Biochemist: The target is an anti-sigma factor antagonist from a Bacteroidales bacterium: MISINKRDRIDIISINSDRIDALTAENLKNEIARVLNKTHPMVILNLEGVYYIDSTGFGCLLTAYKTARDNYGVLKFACSETKVSESFHILNLNTVFEIFENLEDCIRSFSI

The starting binder is a nanobody, numbered sequentially along its chain: EVQLVESGGGLVQAGGSLRLSCVASGITLSSPIMAWYRQPPGNERDWVATILDDFTQYADSVKGRFTVSRDNAKNTLYLQMNSLEPEDTATYYCWDFDENIWGQGTLVTVSS

Here is the predicted structure of the unmutated complex.
């Protein structure tokens, strides 16, 4: 369901689906939770190639965000797909999540 | 058919309170994401509040005065509006993210 690459202390999660919806969200939530289940997780959720997220999918992302916070870590999002980016804005989640237009900008944000 | 029906609007003096209701028919409000928007007279529709499961978020202009909630048993979304101000005058709409449907609206008029 996910692919994980490490860059220094950052775990970069990529989604092996073009959708995060009711059919995929529970499994995805569990897989992401395993990555976040440590002290001070530093994680990027790379949404490149994800073209659709429904309410259940956004609930999954919020659960991940809360888990990272509860573990005193950081979760950031890289979102290059216009439709999904617009959904973040319509829902005003762009004021809660740290969202970057591409993976490299997101990675650089951890060095600042 | 899927419908959202708002109610609870009316005329209220500044400093007063109102509670808006949005009842869904033809669907359950098990959708994690619903929102309230408002359209002041002669203006565009502005975001007010979003609820995603038990996560809530508010526009800065209403933060601390408005509370969004829902009762899944009654299939109803609520907006509790306290300390109302004349600039809160608008038609209030509820919105379901997944179905992308709007109610017909309920008018709130706040007099000074």
């Amino acid at each position: 369901m996910i692919s994980i690459n490490k860059r220094d202390r950052i775990d970069i999660i990529s989604i092996n689906s073009d959708r995060i919806d009711a059919l995929t969200a529970e499994n995805l939530k569990n897989e992401i939770a395993r990555v976040l289940n440590k002290t001070h997780p530093m994680v990027i959720l790379n949404l490149e190639g994800v073209y659709y997220i429904d309410s259940t999918g956004f609930g999954c992302l919020l659960t991940a965000y809360k888990t990272a916070r509860d573990n005193y870590g950081v979760l950031k999002f890289a979102c290059s797909e216009t439709k999904v980016s617009e959904s973040f804005h319509i829902l005003n989640l762009n004021t809660v999540f740290e969202i970057f237009e591409n993976l490299e900008d997101c990675i650089r944000s951890f060095s600042i | 058919e899927v419908q959202l029906v708002e109610s609870g609007g009316g005329l209220v003096q500044a400093g007063g309170s109102l509670r808006l209701s949005c009842v869904a028919s033809g669907i359950t409000l098990s959708s994690p994401i619903m929102a309230w928007y408002r359209q002041p007279p002669g203006n565009e529709r502005d975001w007010v509040a979003t609820i995603l499961d038990d996560f809530t978020q508010y526009a800065d202009s209403v933060k601390g005065r408005f509370t969004v909630s829902r009762d899944n048993a009654k299939n109803t979304l609520y907006l509790q509006m306290n300390s109302l101000e004349p600039e809160d005058t608008a038609t209030y709409y509820c919105w379901d993210f997944d179905e992308n449907i709007w109610g017909q609206g309920t008018l709130v008029t706040v007099s000074s």

Structural biologist: Every structure and every effect on binding described here is predicted by computer, not measured in a laboratory.

Biochemist: What happens with D53L in the binder's CDR2 and F97L in its CDR3?

Structural biologist: The modelled interface improves, and this mutant becomes the incumbent. Position 53 only grazes target G59 with either residue. F97 lay against target D54, S55, F58, S87 and L91, whereas leucine keeps just the hydrophobic F58 and L91. Binder T50 gains a hydrogen bond to the backbone of target L91, while binder S31 loses one to target S55. Neither substitution can be credited separately.

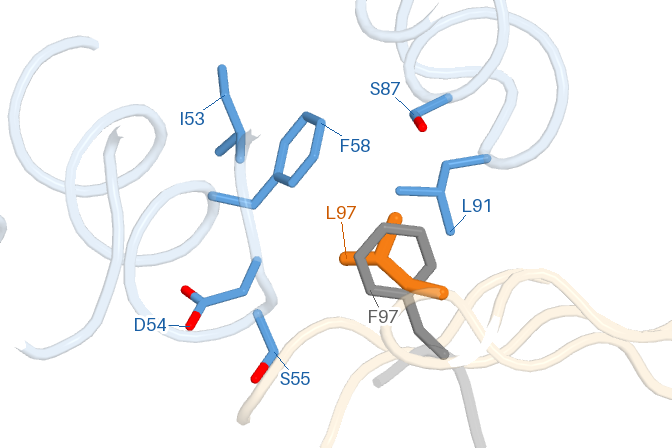
F97L beside target D54, F58 and L91, with the old side chain gray, the new one orange and target residues blue. In every panel, a dashed line is a polar contact in that particular model; some don't hold up in repeat predictions, and the text doesn't count them.

Biochemist: And T50L, in CDR2?

Structural biologist: It ranks far lower in the predictions. Threonine both rests on target L91 and hydrogen-bonds to its backbone. Leucine has no hydroxyl and only brushes target L91 and L93, so this spot probably suits a small polar side chain.

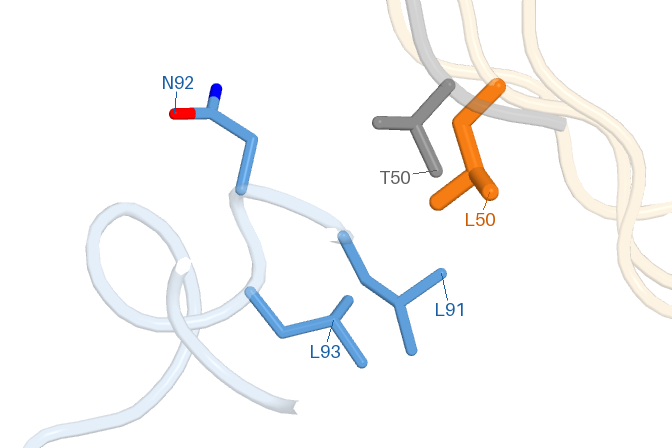
T50L with target L91, N92 and L93.

Biochemist: What about W95I, in CDR3?

Structural biologist: It underperforms heavily in silico. Tryptophan covers target I90 and L91, but with isoleucine the binder cannot be placed reliably. Hydrophobicity alone seems insufficient without the broad ring.

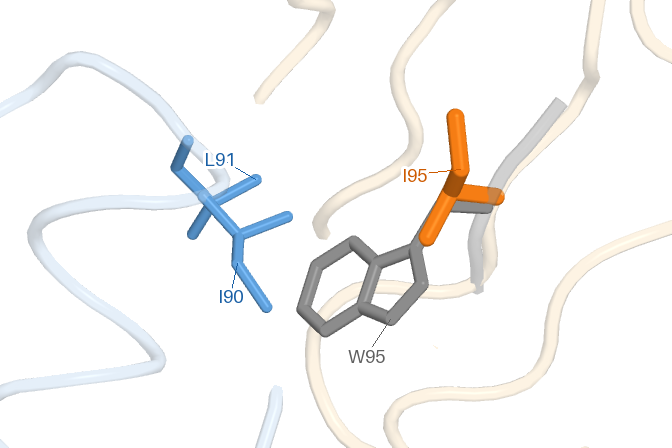
W95I laid onto the incumbent's pose, near target I90 and L91.

Biochemist: Suppose CDR3 takes W95Y and D98Y together.

Structural biologist: The modelled interface deteriorates sharply, leaving no trustworthy binding mode. The mutant alters both the ring on target I90 and L91 and the aspartate that hydrogen-bonds to target S55, including its backbone. Either change could be responsible.

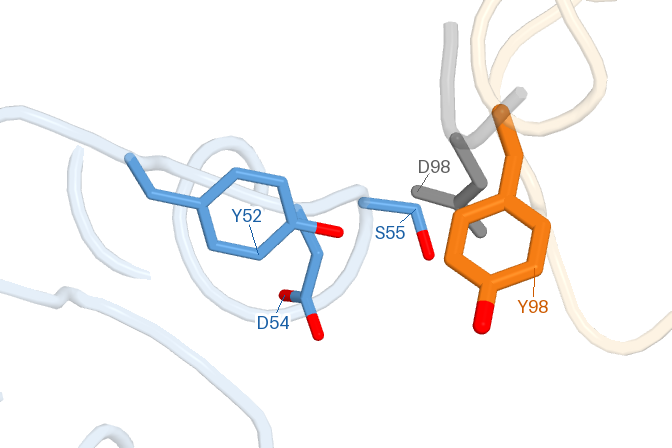
D98Y with target Y52, D54 and S55.

Biochemist: How does T50W fare?

Structural biologist: It ranks far lower, and the prediction settles on no convincing arrangement. Like leucine, tryptophan is bulkier than threonine and lacks its hydroxyl, so it plausibly cannot reproduce the close fit and hydrogen bond at target L91.

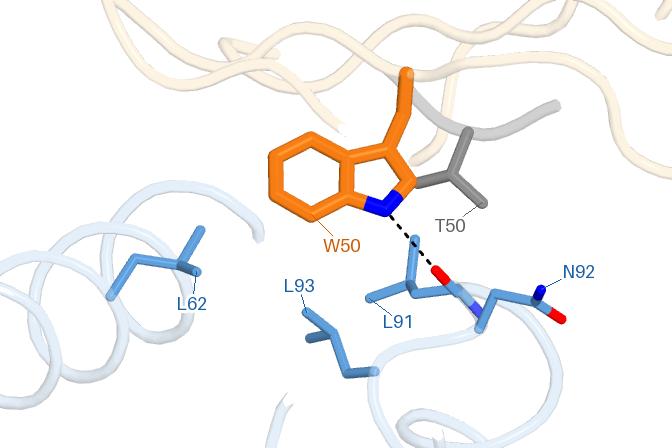
T50W among target L62, L91, N92 and L93.

Biochemist: What does D98G do?

Structural biologist: The mutant greatly underperforms in silico, and its position on the target is uncertain. Glycine removes the carboxylate by target S55 and may loosen CDR3. Since this substitution comes alone, it suggests that the aspartate's hydrogen bonds help anchor the loop.

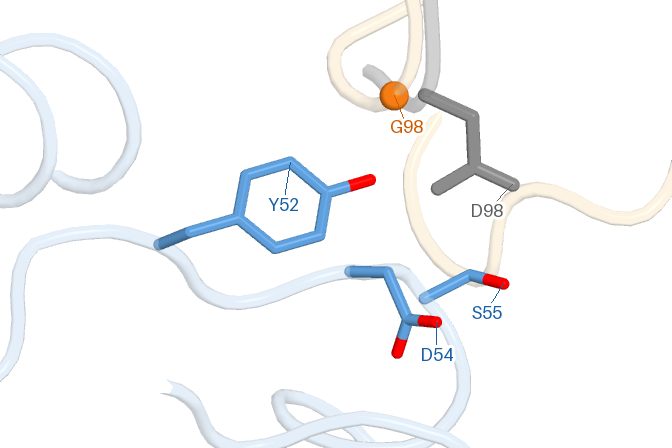
D98G superimposed on the incumbent's pose, by target Y52, D54 and S55.

Biochemist: And T50R with D54Y, both in the binder's CDR2?

Structural biologist: They rank much lower, with no dependable model of the complex. Binder D54 has no stable target contact in the incumbent, while T50 has its hold on target L91. Trouble from arginine would fit the other large replacements at 50, though the tyrosine may contribute.

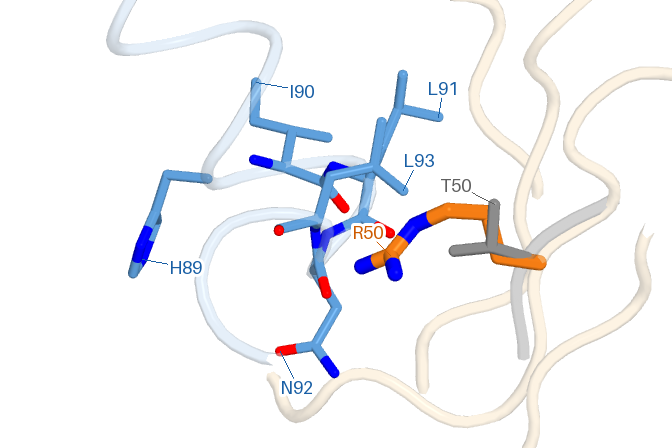
T50R laid onto the incumbent's pose, near target I90, L91 and N92.

Biochemist: What comes of I33V in CDR1 with N100S in CDR3?

Structural biologist: The modelled interface improves greatly, making this the new incumbent. I33 touched target S55, F58 and L91. Valine gives up F58, keeps the other two and hydrogen-bonds to S55 through its own backbone. Binder D54 also gains a salt bridge to target K66. The smaller residue may let the binder seat better, but N100S could act indirectly, even though neither residue at 100 steadily touches the target.

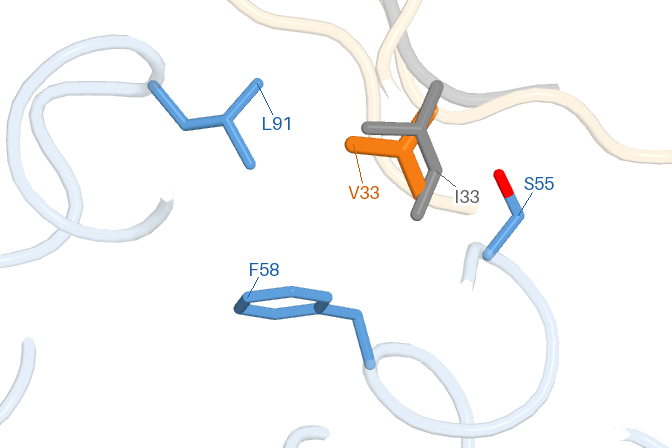
I33V with target S55, F58 and L91.

Biochemist: What about P32Y and A35L, in CDR1?

Structural biologist: The pair underperforms by a wide margin in silico. Position 32 merely skims target S55 before and after. Leucine presses on target I90 and L91, which alanine hardly reached, but binder Y37, T50 and L52 lose their packing on target I90, L91 and L93, respectively. Other contacts form, so the leucine may be displacing its neighbours, although losing proline could also reshape the loop.

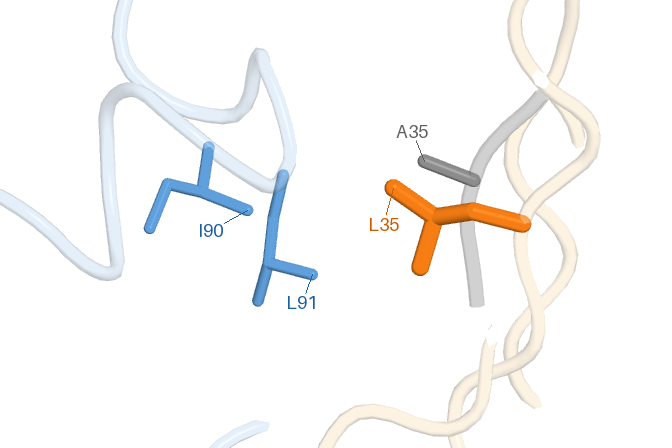
A35L against target I90 and L91.

Biochemist: How do L52Q and F55L do, in CDR2?

Structural biologist: They rank far lower, with no credible docking predicted. In the incumbent, binder L52 sits on target F58, L62 and L93, and binder F55 on target L62 and V96. A polar glutamine seems ill suited to that hydrophobic patch, but this mutant cannot separate the two substitutions.

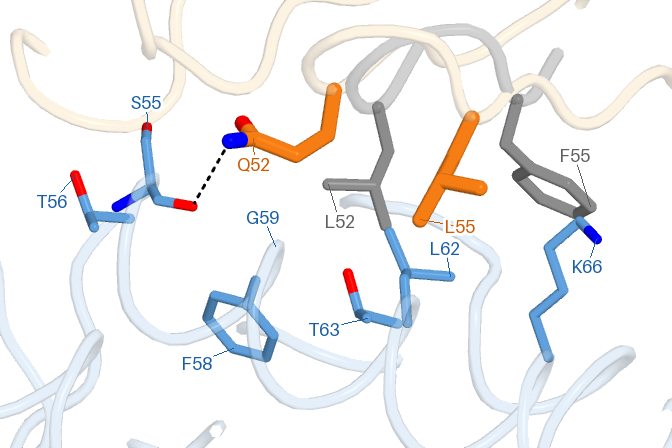
L52Q and F55L with target F58, G59, L62 and K66.

Biochemist: And A35I in CDR1 with D98L in CDR3?

Structural biologist: The modelled interface deteriorates greatly, and the binder's placement becomes unreliable. Isoleucine adds bulk where alanine just reaches target I90 and L91. Leucine removes a negative charge near target D54, but cannot make aspartate's side-chain hydrogen bonds to target S55. That loss would fit D98G, though position 35 may share the blame.

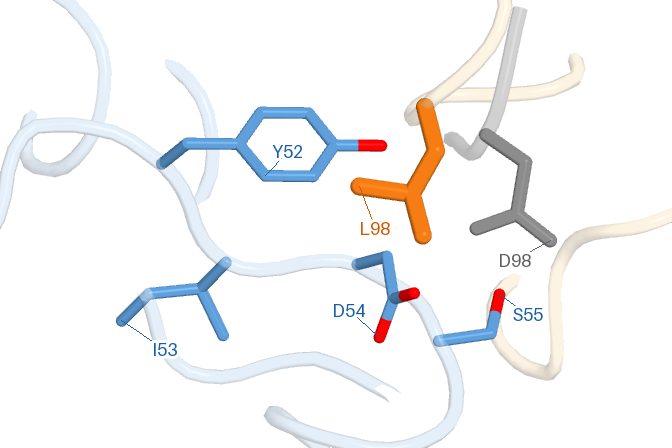
D98L superimposed on the incumbent's pose, near target Y52, D54 and S55.

Biochemist: What if A35L is paired with F55E?

Structural biologist: That mutant also ranks far lower in silico. Glutamate keeps target L62 and forms a salt bridge with target K66, but gives up target V96. Leucine lies on target L91, and again binder Y37 and T50 lose their packing, while V33 loses its hydrogen bond. The recurring losses suggest crowding at 35, though A35L never appears alone.

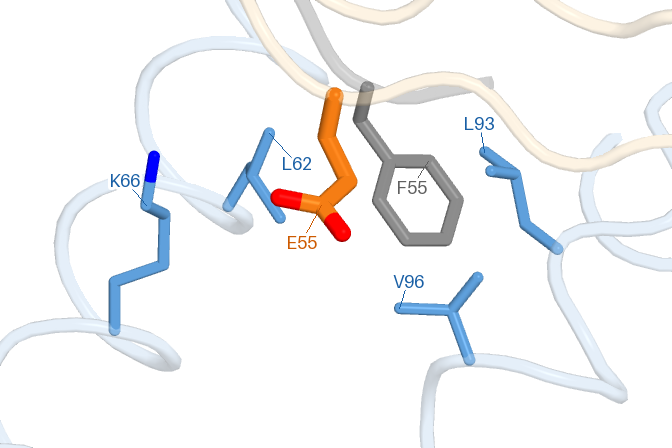
F55E with target L62, K66, L93 and V96.

Biochemist: What does L97Y do in CDR3?

Structural biologist: The modelled interface deteriorates markedly. In this incumbent, leucine touches target D54 and F58. Tyrosine adds packing on target S87 and L91, plus hydrogen bonds to S87 and the backbone of target I53, while binder Y37 stops packing on target I90. The contacts don't readily explain so large a drop.

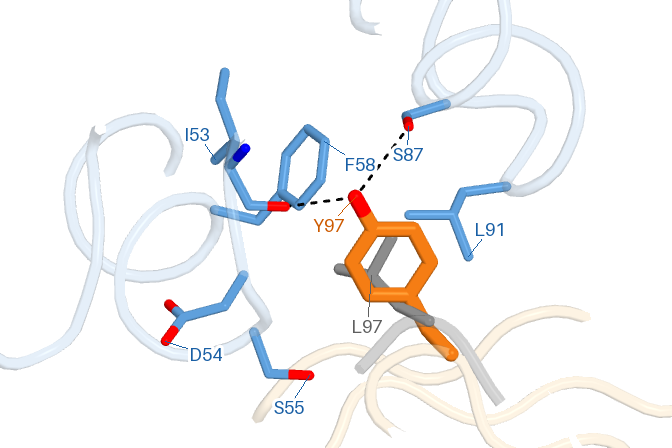
L97Y among target I53, D54, F58, S87 and L91.

Biochemist: And F55L on its own?

Structural biologist: It outperforms the incumbent in silico and takes its place. Leucine keeps phenylalanine's contacts with target L62 and V96, while binder L97 gains target L91 and framework W102 gains target I90. A smaller hydrophobic residue may let the surfaces settle together. This also points to L52Q as the likely problem in the earlier pair.

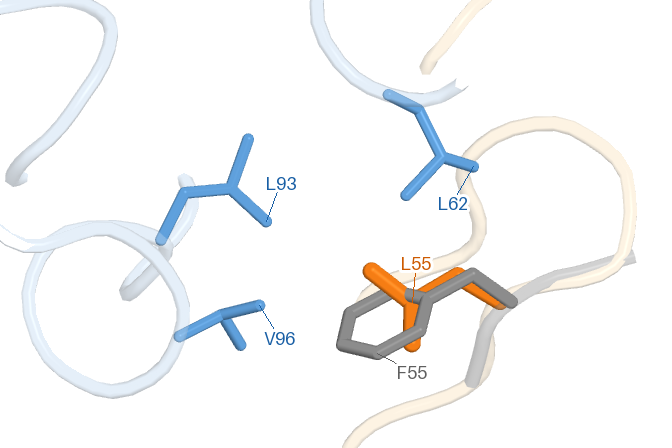
F55L with target L62, L93 and V96.

Biochemist: How about P32T in CDR1 with L52G in CDR2?

Structural biologist: The predicted complex ranks much lower. Threonine, like proline, scarcely meets target S55, while glycine abandons leucine's contacts with target F58, L62 and L93. Some contacts appear elsewhere, but the salt bridge to target K66 and binder L55's contact with target V96 disappear. Stripping position 52 is the likelier cause, although it is not isolated.

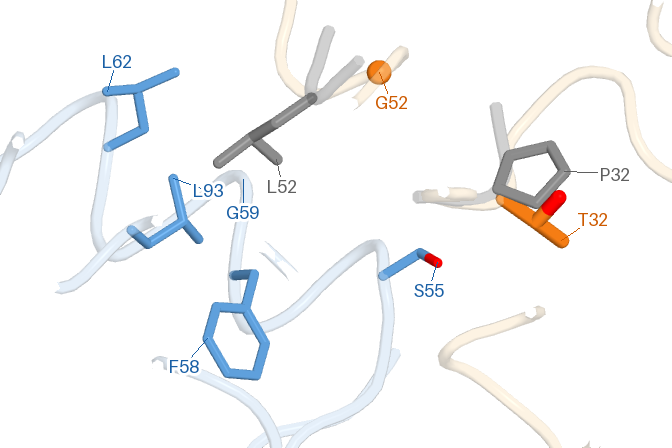
L52G and P32T with target S55, F58, L62 and L93.

Biochemist: And V33L in CDR1 with L53G in CDR2?

Structural biologist: The mutant underperforms substantially in silico. Leucine at 33 reaches target F58 but loses valine's backbone hydrogen bond to target S55. Binder L53 has by now settled on target G59 and L62, and glycine gives up both. Despite new hydrogen bonds elsewhere, binder W95 and W102 slip off target I90. Added bulk at 33, lost packing at 53, or both could be responsible.

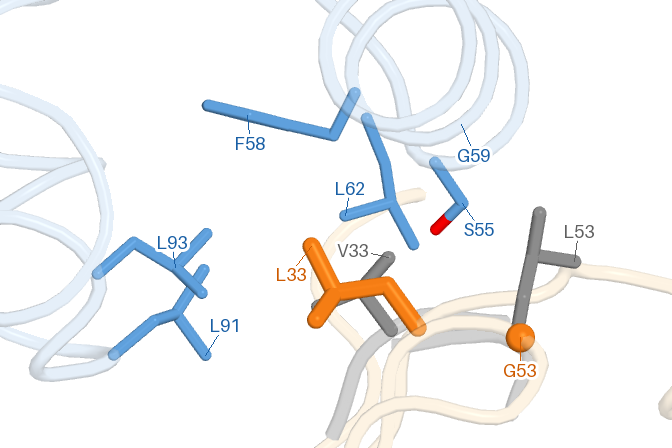
V33L and L53G with target S55, F58, G59, L62 and L91.

Biochemist: Which design is best overall?

Structural biologist: The one carrying I33V, D53L, F55L, F97L and N100S. It ranks far higher than the start, with a confidently predicted interface: EVQLVESGGGLVQAGGSLRLSCVASGITLSSPVMAWYRQPPGNERDWVATILLDLTQYADSVKGRFTVSRDNAKNTLYLQMNSLEPEDTATYYCWDLDESIWGQGTLVTVSS

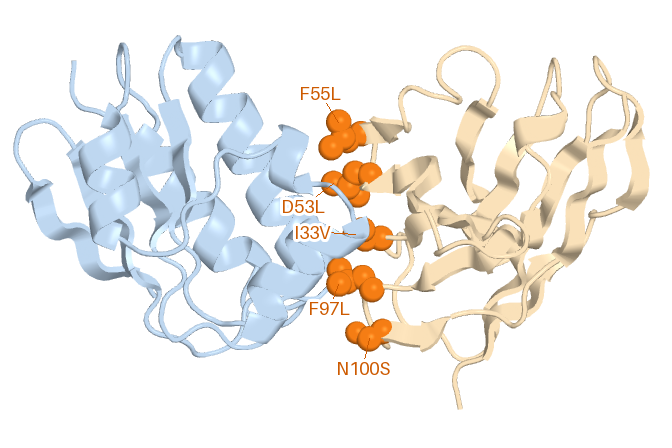
The final complex, with the target pale blue, the binder pale orange and side chains that differ from the start as orange spheres.

Biochemist: So what does this target want from a binder?

Structural biologist: The predictions favor moderately sized aliphatic side chains over its helical hydrophobic patch. Binder leucines at 52, 53, 55 and 97 together cover target F58, G59, L62, L91, L93 and V96, with valine at 33 against target S55 and L91. The broad ring of binder W95 is favored over target I90 and L91, with framework Y37 and W102 also on I90.

Polar anchors complete the modelled fit. Binder T50 and Y37 hydrogen-bond to the target backbone at L91 and I90, binder D54 pairs with target K66, and binder D98 holds target S55 despite the like charge of target D54 nearby.

The predictions argue against enlarging binder position 50, replacing W95 or D98, or putting tyrosine at 97. Less firmly, because those substitutions came in pairs, they disfavor bulk at 35, leucine at 33, glycine at 52 or 53, and polar residues at 52 or 55. An extra hydrogen bond or salt bridge does not by itself mean better predicted binding when neighbouring packing is lost.